# Mutations at the CDR2 and CDR3 loops of a nanobody against CyaY

The target is the iron donor protein CyaY from an unclassified member of the Blastocatellia.

Target sequence: MTVEVYMSHTMSEAEFVEKAEETIAELEKAYSRLAEELDLDIEVEGGVLTVTFEEGEPGKYIVSPNSSARQVWLSARVSSFKFDWSQEKGTFVIASTGEAIRDVMTRLTREQLGDPGISL

Starting nanobody sequence: QVQLQESGGGLVQAGDSLRLSCAASGRTFSELAMGWFRQAPGKEREFVAASRRRTYYADSVKGRFTISRNNAKNTVYLQMNSLKPEDTAVYYCVADENNIFRKVSKERHYDYWGQGTQVTVSS

This is the structural model for those sequences.
């Protein structure tokens, strides 16, 4: 039996910031497209994405990078989610389930606006 | 099947107030958008105001017009204060039957339209 010593690659702060910024930009673009027809507002300030819903269950989705944790955090109504960068999937995912941030936000938005046809 | 009946239009002087009513029959709209669009001669229809869970207003009427709603009577009201000649238009009551929370300012999102009531504001 051979034991391999794993050399872990810790994501640098600069690499994390780049991936988080790209992810935020992709999400902003997707939500901007939805806002043409659906009752939501979006903004990005200081690298934080905020999506505001006035109808359905009132609330905001806030997507915040956390450099110290190398994670992207999502706050959505009473739920919170933490996403790690997945090199394999090329996106931020929930570590325990592998669910991508875009898929989580699609599911939440469909519920929020009552439209199962939403795709981010 | 669903009918929207506007009332309360007329001829008034600039600076006057007027209250429009719109009663819906054939269906209850308690959680759904009801509102008003208007069309001045030679212009496209434009959004005025809507009531769903909250109220929405076109920028041109904010602070002067107030939308309100009596769900027990299935009726929406538009209180129009400080009227100007540019408010002259046919005012259409609208209702949306969908549970999808779409922008209230888009006329294509409304399934039901009243016949309209004329509001004329003279100098």
């Amino acid at each position: 039996m051979t034991v391999e010593v794993y050399m872990s690659h810790t994501m640098s702060e600069a690499e994390f910031v780049e991936k988080a910024e790209e992810t935020i930009a992709e999400l902003e673009k997707a939500y901007s497209r939805l806002a043409e027809e659906l009752d939501l507002d979006i903004e990005v300030e200081g690298g934080v994405l905020t999506v505001t819903f006035e109808e359905g269950e009132p609330g905001k989705y806030i997507v915040s990078p956390n450099s110290s944790a190398r994670q992207v955090w999502l706050s959505a109504r009473v739920s919170s989610f933490k996403f790690d960068w997945s090199q394999e999937k090329g996106t931020f995912v929930i570590a325990s389930t592998g669910e991508a941030i875009r898929d989580v936000m699609t599911r939440l938005t469909r519920e929020q606006l009552g439209d199962p046809g939403i795709s981010l | 099947q669903v009918q929207l009946q506007e009332s309360g239009g007329g001829l008034v002087q600039a600076g006057d107030s007027l209250r429009l009513s719109c009663a819906a029959s054939g269906r209850t709209f308690s959680e759904l958008a009801m509102g008003w669009f208007r069309q001045a001669p030679g212009k496209e229809r434009e959004f005025v105001a809507a009531s769903r869970r909250r109220t929405y207003y076109a920028d041109s009427v904010k602070g002067r017009f107030t939308i309100s709603r009596n769900n027990a009577k299935n009726t929406v009201y538009l209180q129009m204060n400080s009227l100007k000649p540019e408010d002259t238009a046919v005012y259409y009551c609208v209702a949306d039957e969908n549970n999808i929370f779409r922008k209230v300012s888009k006329e294509r999102h409304y399934d039901y339209w009243g016949q309209g009531t004329q509001v004329t504001v003279s100098s």

Every structure and every verdict on binding below comes from calculation, not from experiment. Residues are numbered sequentially along each chain as shown.

## Tryptophan in place of Phe101

The first mutant carried tryptophan in place of Phe101, in the binder's CDR3 loop. The mutation was computed to be unfavorable, so the starting design remained the incumbent. Phe101 had paired backbone to backbone with the target's Asp39 and Leu113, and its ring had packed against target residues Glu55 and Leu113. The modelled position of Trp101 was too uncertain to show which of these contacts survived. Tryptophan is larger than phenylalanine, and its extra bulk may have been hard to accommodate here.

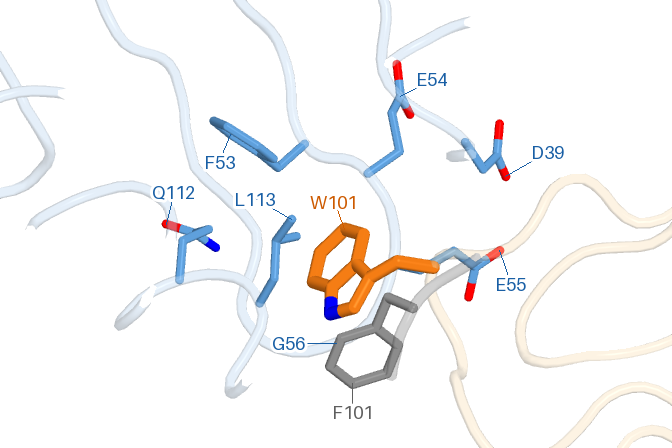
Tryptophan in place of Phe101, with target residues Asp39, Glu55 and Leu113 among those drawn; the old side chain is gray, the new one orange and the target's residues blue. Each close-up shows one of several predicted models, with close polar atoms joined by dashes; the text goes by what most predictions agree on, which may be fewer bonds.

## Histidine in place of Arg52

The next mutant had histidine in place of Arg52, in CDR2. It too was computed to be unfavorable, and the incumbent was unchanged. Arg52 had formed salt bridges with two target acids, Asp39 and Glu55. No reliable placement was obtained for His52. Histidine is smaller than arginine and mostly uncharged at neutral pH, so it was probably a weaker partner for the two acids.

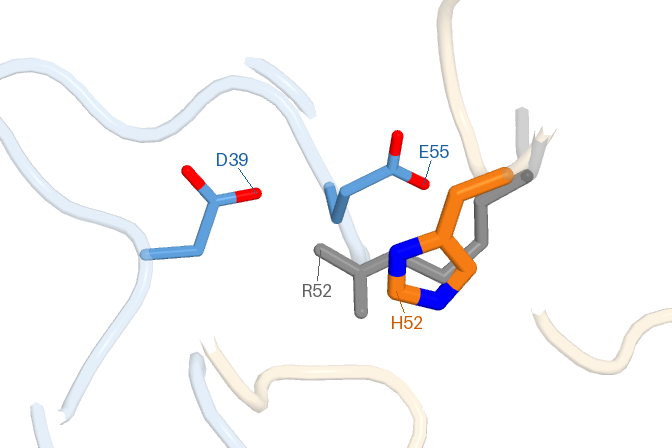
Histidine in place of Arg52, laid onto the earlier design's pose, with target residues Asp39 and Glu55.

## Arginine in place of Ile100

Arginine in place of Ile100 was tested next, in CDR3. The prediction was again unfavorable, and the starting design stayed in place. Ile100 had packed against the target's Asp115. A positive charge near an acid might seem attractive, but the model could not settle where Arg100 would lie, so no salt bridge can be claimed. A likely reason for the loss is that a long, charged side chain does not replace a compact, apolar one at this spot.

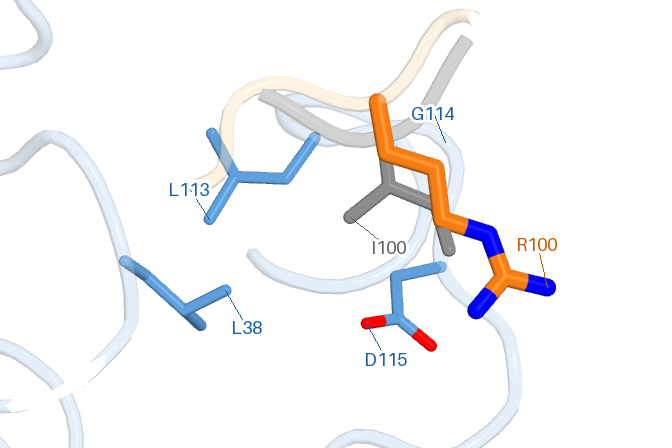
Arginine in place of Ile100, with target residues Leu38, Leu113, Gly114 and Asp115.

## Glutamine in place of Arg53

This mutant placed glutamine at CDR2 position 53 in place of Arg53. The mutation was computed to be favorable, and it was carried forward in a new incumbent. Arg53 had only packed against the target's Glu55. Gln53 kept that packing, and its side chain added a hydrogen bond to the backbone of the target's Gly56. The neighboring binder residues Arg54 and Tyr56 also came to pack on Glu55. The added hydrogen bond, made by an uncharged polar side chain, may account for part of the gain.

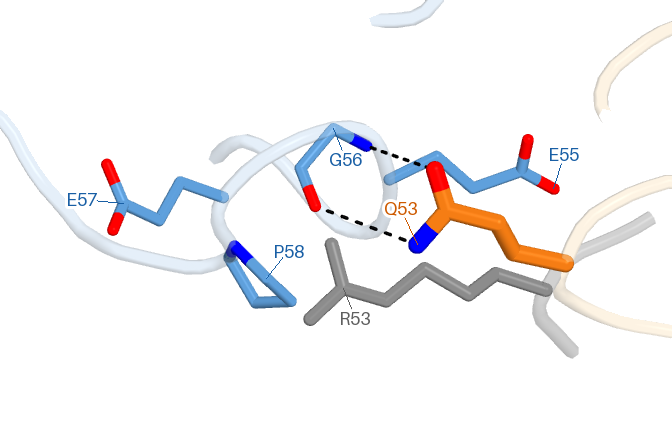
Glutamine in place of Arg53, with target residues Glu55 and Gly56 among those drawn.

## Histidine in place of Arg52 with asparagine in place of Gln53

Two CDR2 mutations were combined here: histidine in place of Arg52 and asparagine in place of Gln53. Together they were computed to be strongly unfavorable, and the incumbent kept both Arg52 and Gln53. Before the change, Arg52 bridged the target's Asp39 and Glu55, while Gln53 packed on Glu55 and bonded to the backbone of Gly56. Neither new side chain could be placed with any certainty. Histidine at position 52 had already been unfavorable alone, in the starting design. Asparagine is shorter than glutamine and may not have reached as well, but its own share of the loss was not isolated.

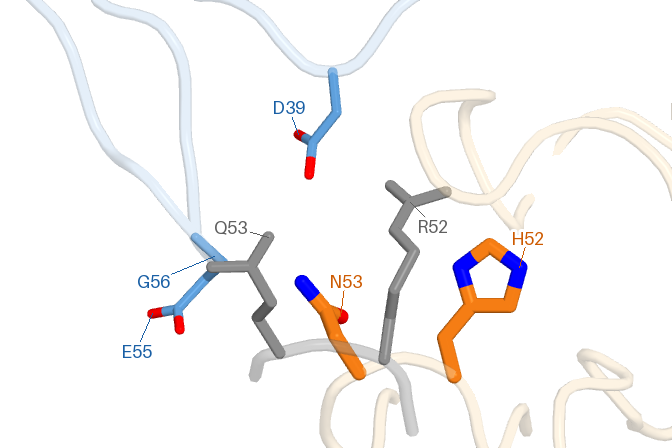
Histidine in place of Arg52 and asparagine in place of Gln53, with target residues Asp39, Glu55 and Gly56.

## Isoleucine in place of Phe101

Position 101 was revisited with isoleucine in place of Phe101. This mutation was computed to be favorable, and isoleucine joined Gln53 in the incumbent. The backbone pairing with the target's Asp39 and Leu113 was retained. Ile101 packed on Asp39, Glu55 and Leu113, whereas Phe101 had touched Glu55, Gly56 and Leu113. Elsewhere, the backbone of Gln53 gained a hydrogen bond to the target's Glu55. A smaller, non-aromatic side chain appears to have suited this position better than the phenylalanine ring.

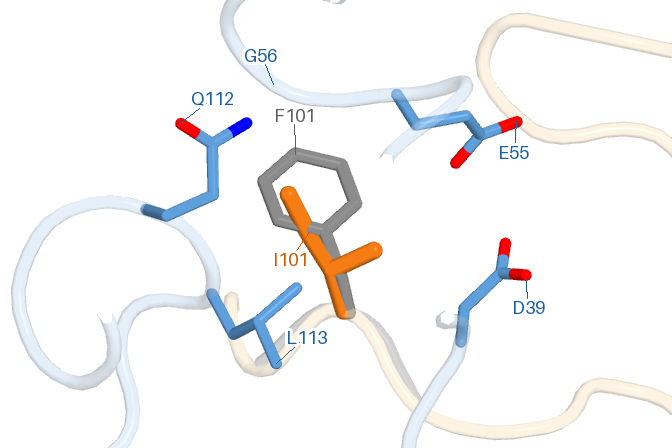
Isoleucine in place of Phe101, with target residues Asp39, Glu55, Gly56 and Leu113 among those drawn.

## Tyrosine in place of Arg108

Tyrosine in place of Arg108, in CDR3, was computed to be neither favorable nor unfavorable, and the incumbent was left as it was. Arg108 had formed a salt bridge with the target's Glu37. Tyr108 gave up that charge pairing but made a hydrogen bond to Glu37 and packed against it. The new contacts plausibly offset the lost one.

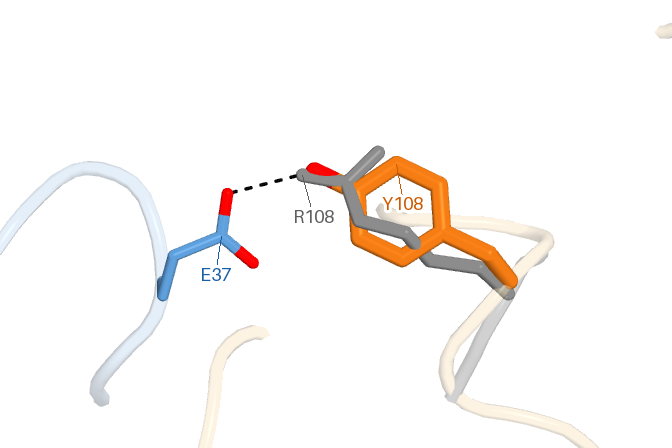
Tyrosine in place of Arg108, with target residue Glu37.

## Lysine in place of Arg54

In this mutant, lysine stood in place of Arg54, in CDR2. The change was computed to be strongly unfavorable, and Arg54 was retained. Arg54 had packed on the target's Glu54 and Glu55, and its backbone had bonded to Glu55. The model gave no dependable position for Lys54. Because lysine keeps the positive charge, the contacts do not explain so large a loss.

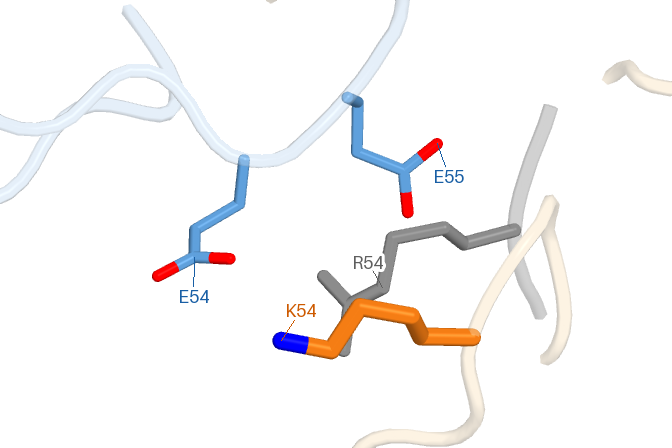
Lysine in place of Arg54 as a single mutation, with target residues Glu54 and Glu55.

## Lysine in place of Arg54 with histidine in place of Arg108

The same lysine in place of Arg54 was then paired with histidine in place of Arg108. As a pair, the mutations were computed to be favorable, and both entered the incumbent alongside Gln53 and Ile101. Lys54 kept the packing and backbone bond of Arg54 and gained a salt bridge with the target's Glu54. His108 exchanged the salt bridge of Arg108 with Glu37 for a hydrogen bond to the same residue. Since lysine alone had been strongly unfavorable in this background, the histidine evidently mattered to the result. Histidine was not tried alone, however, and the contacts do not show how the two positions influenced each other.

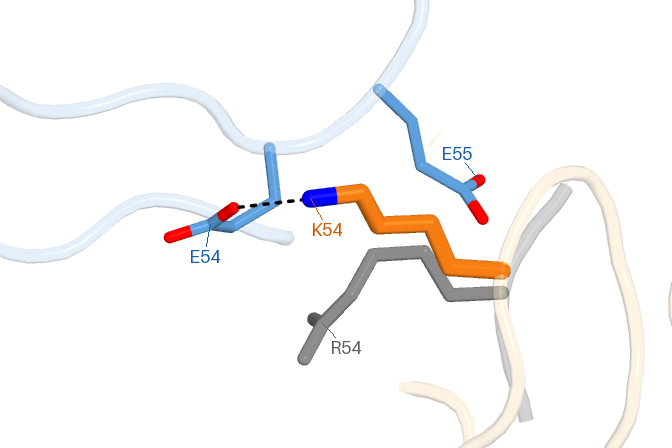
Lysine in place of Arg54, from the mutant that also carried histidine in place of Arg108, with target residues Glu54 and Glu55.

## Tyrosine in place of Ile101

Tyrosine in place of Ile101 was computed to be strongly unfavorable, and Ile101 stayed. The backbone pairing with the target's Asp39 and Leu113 persisted, but the side chain packed on Gly56 instead of Asp39, while still meeting Glu55 and Leu113. Two contacts elsewhere disappeared: the packing of Lys54 on Glu54 and the hydrogen bond from the Lys103 side chain to the backbone of the target's Leu40. The bulkier aromatic ring may have disturbed these neighbors.

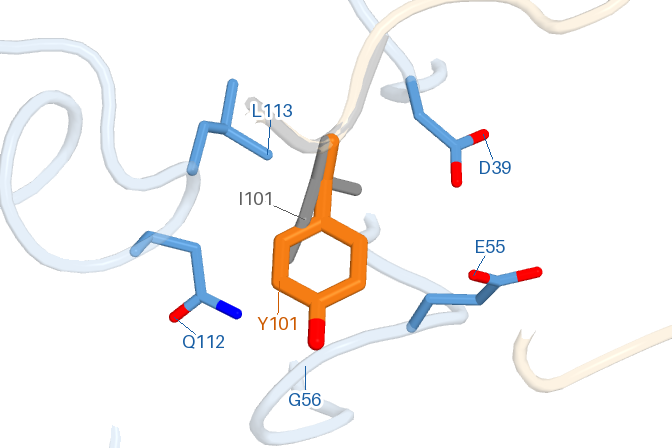
Tyrosine in place of Ile101, with target residues Asp39, Glu55, Gly56 and Leu113 among those drawn.

## Asparagine in place of Gln53 with arginine in place of Lys103

This mutant joined asparagine in place of Gln53 to arginine in place of Lys103, in CDR3. The combination was computed to be strongly unfavorable, and neither mutation was kept. Lys103 had been richly connected: backbone pairing with the target's Glu37, packing on Glu37 and Leu38, a side-chain hydrogen bond to the backbone of Leu40, and a salt bridge with Asp41. Gln53 had held Glu55 and Gly56. Both replacements were left without a trustworthy position. Arginine retains the charge but is bulkier, which may have mattered at so crowded a site, though the two mutations cannot be separated.

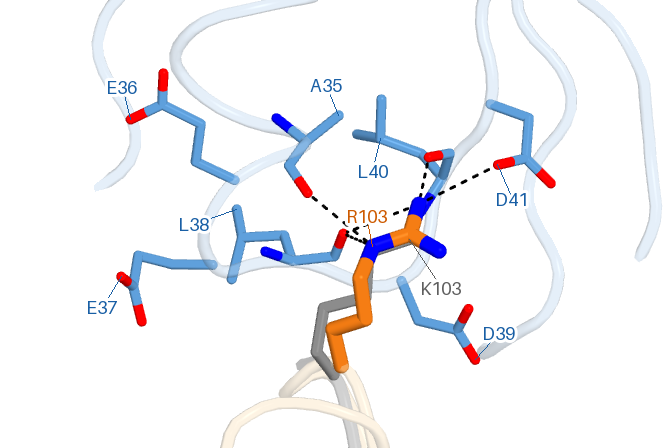
Arginine in place of Lys103, from the mutant that also carried asparagine in place of Gln53, with target residues Glu37, Leu38, Leu40 and Asp41 among those drawn.

## Leucine in place of Ile100

Leucine in place of Ile100 was computed to be strongly unfavorable, so the isoleucine remained. Ile100 packed on the target's Asp115, and Leu100 could not be positioned reliably. The two side chains are equally apolar and almost the same size, differing mainly in where they branch. The listed contacts do not explain the size of the penalty.

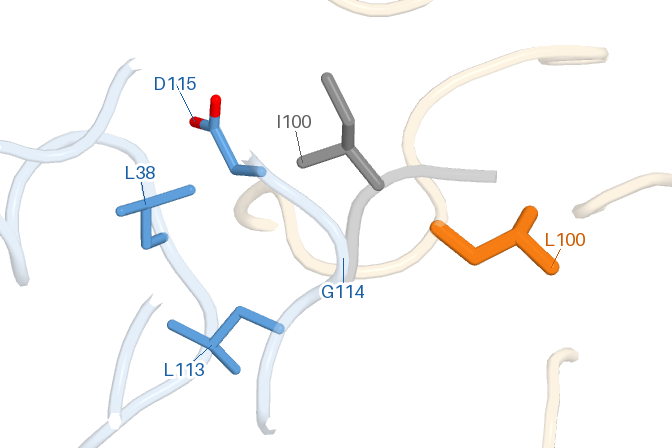
Leucine in place of Ile100, laid onto the earlier design's pose, with target residues Leu38, Leu113, Gly114 and Asp115.

## Serine in place of Tyr56 with tyrosine in place of Ile101

Here serine in place of Tyr56, in CDR2, accompanied tyrosine in place of Ile101. The pair was computed to be strongly unfavorable, and the incumbent stood. Tyr56 had bonded to the target's Asp39 and Glu55 and packed on Glu55; the small Ser56 held no steady contact with the target. Tyr101 kept its backbone pairing with Asp39 but not with Leu113, although its side chain bonded to the backbone of Gln112. Lys103 gained contacts with Ala35 and Asp39, while Gln53 and Lys54 lost some of theirs at Glu54 and Glu55. Tyr101 had already been strongly unfavorable alone, so the cost of Ser56 remains unknown.

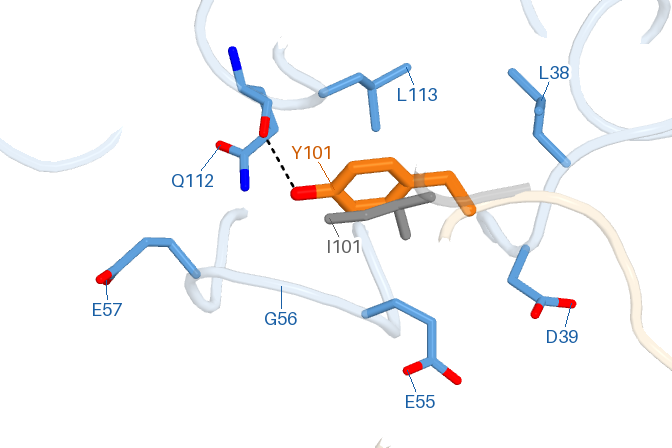
Tyrosine in place of Ile101, from the mutant that also carried serine in place of Tyr56, with target residues Asp39, Glu55, Gln112 and Leu113 among those drawn.

## Methionine in place of Arg52 with glutamine in place of Arg102

Methionine in place of Arg52 was combined with glutamine in place of Arg102, in CDR3. This double mutant was computed to be strongly unfavorable, and both arginines were retained. Arg52 had bridged the target's Asp39 and Glu55, and Arg102 had packed on Leu38. Neither replacement settled into a reliable position. Methionine cannot form a salt bridge, which probably contributed, but the effect of Gln102 was not separated.

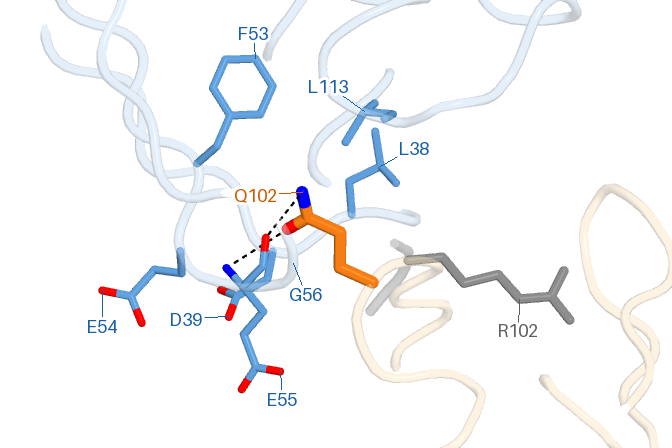
Glutamine in place of Arg102, from the mutant that also carried methionine in place of Arg52, with target residues Leu38, Asp39 and Glu55 among those drawn.

## Tyrosine in place of Arg102

Tyrosine in place of Arg102 was computed to be strongly unfavorable, and the incumbent was unchanged. Arg102 had packed on the target's Leu38, while the placement of Tyr102 was unclear. Tyrosine lacks arginine's positive charge, which may be useful near the target's many acids, although no salt bridge was modelled for Arg102.

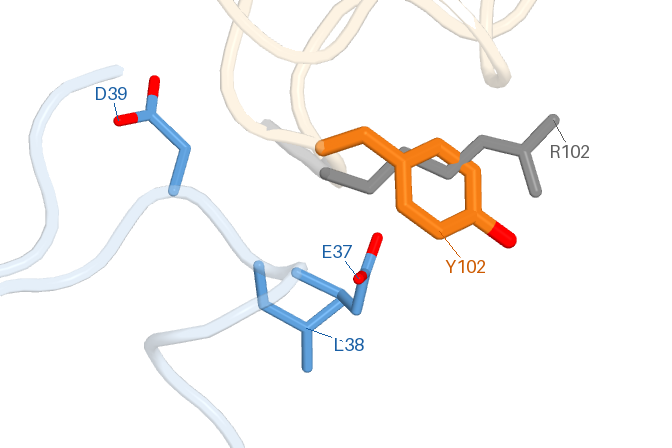
Tyrosine in place of Arg102, with target residues Glu37, Leu38 and Asp39.

## The final design

The best design overall carried four mutations relative to the start: glutamine in place of Arg53, lysine in place of Arg54, isoleucine in place of Phe101 and histidine in place of Arg108. Together they were computed to be strongly favorable.

Final nanobody sequence: QVQLQESGGGLVQAGDSLRLSCAASGRTFSELAMGWFRQAPGKEREFVAASRQKTYYADSVKGRFTISRNNAKNTVYLQMNSLKPEDTAVYYCVADENNIIRKVSKEHHYDYWGQGTQVTVSS

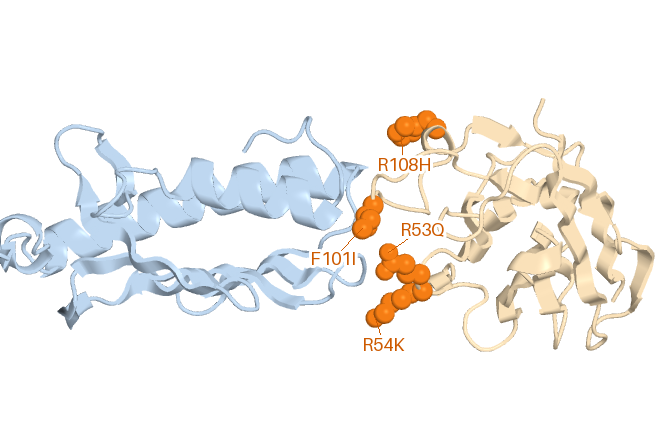
The whole final complex, with the target pale blue, the binder pale orange and the side chains that differ from the start shown as orange spheres.

## What this target wants from a binder

The predictions favor a binder that answers the target's acidic surface with well-placed positive and polar side chains. Arg52 is the clearest case: it met Asp39 and Glu55 together, and histidine there was unfavorable even alone. Lys103, which reached Glu37, Leu38, Leu40 and Asp41, looks equally central from its contacts, but arginine was tried there only alongside another mutation. Arg102 is best kept, since tyrosine alone was strongly unfavorable.

Charge was not needed everywhere. At position 53, glutamine was favored over arginine, while asparagine appeared only in unfavorable pairs. At position 108, tyrosine matched arginine, and histidine succeeded together with Lys54. Lysine at position 54 should be treated as dependent on that partner, because it was strongly unfavorable with Arg108 still present. Tyr56 made useful-looking contacts with Asp39 and Glu55, but its importance was not tested separately.

Positions 100 and 101 call for compact, apolar side chains, and isoleucine was favored at both. At position 100, neither a charged arginine nor the closely related leucine was tolerated. At position 101, the predictions advise against large aromatic residues: tryptophan fell below phenylalanine, and both phenylalanine and tyrosine fell below isoleucine.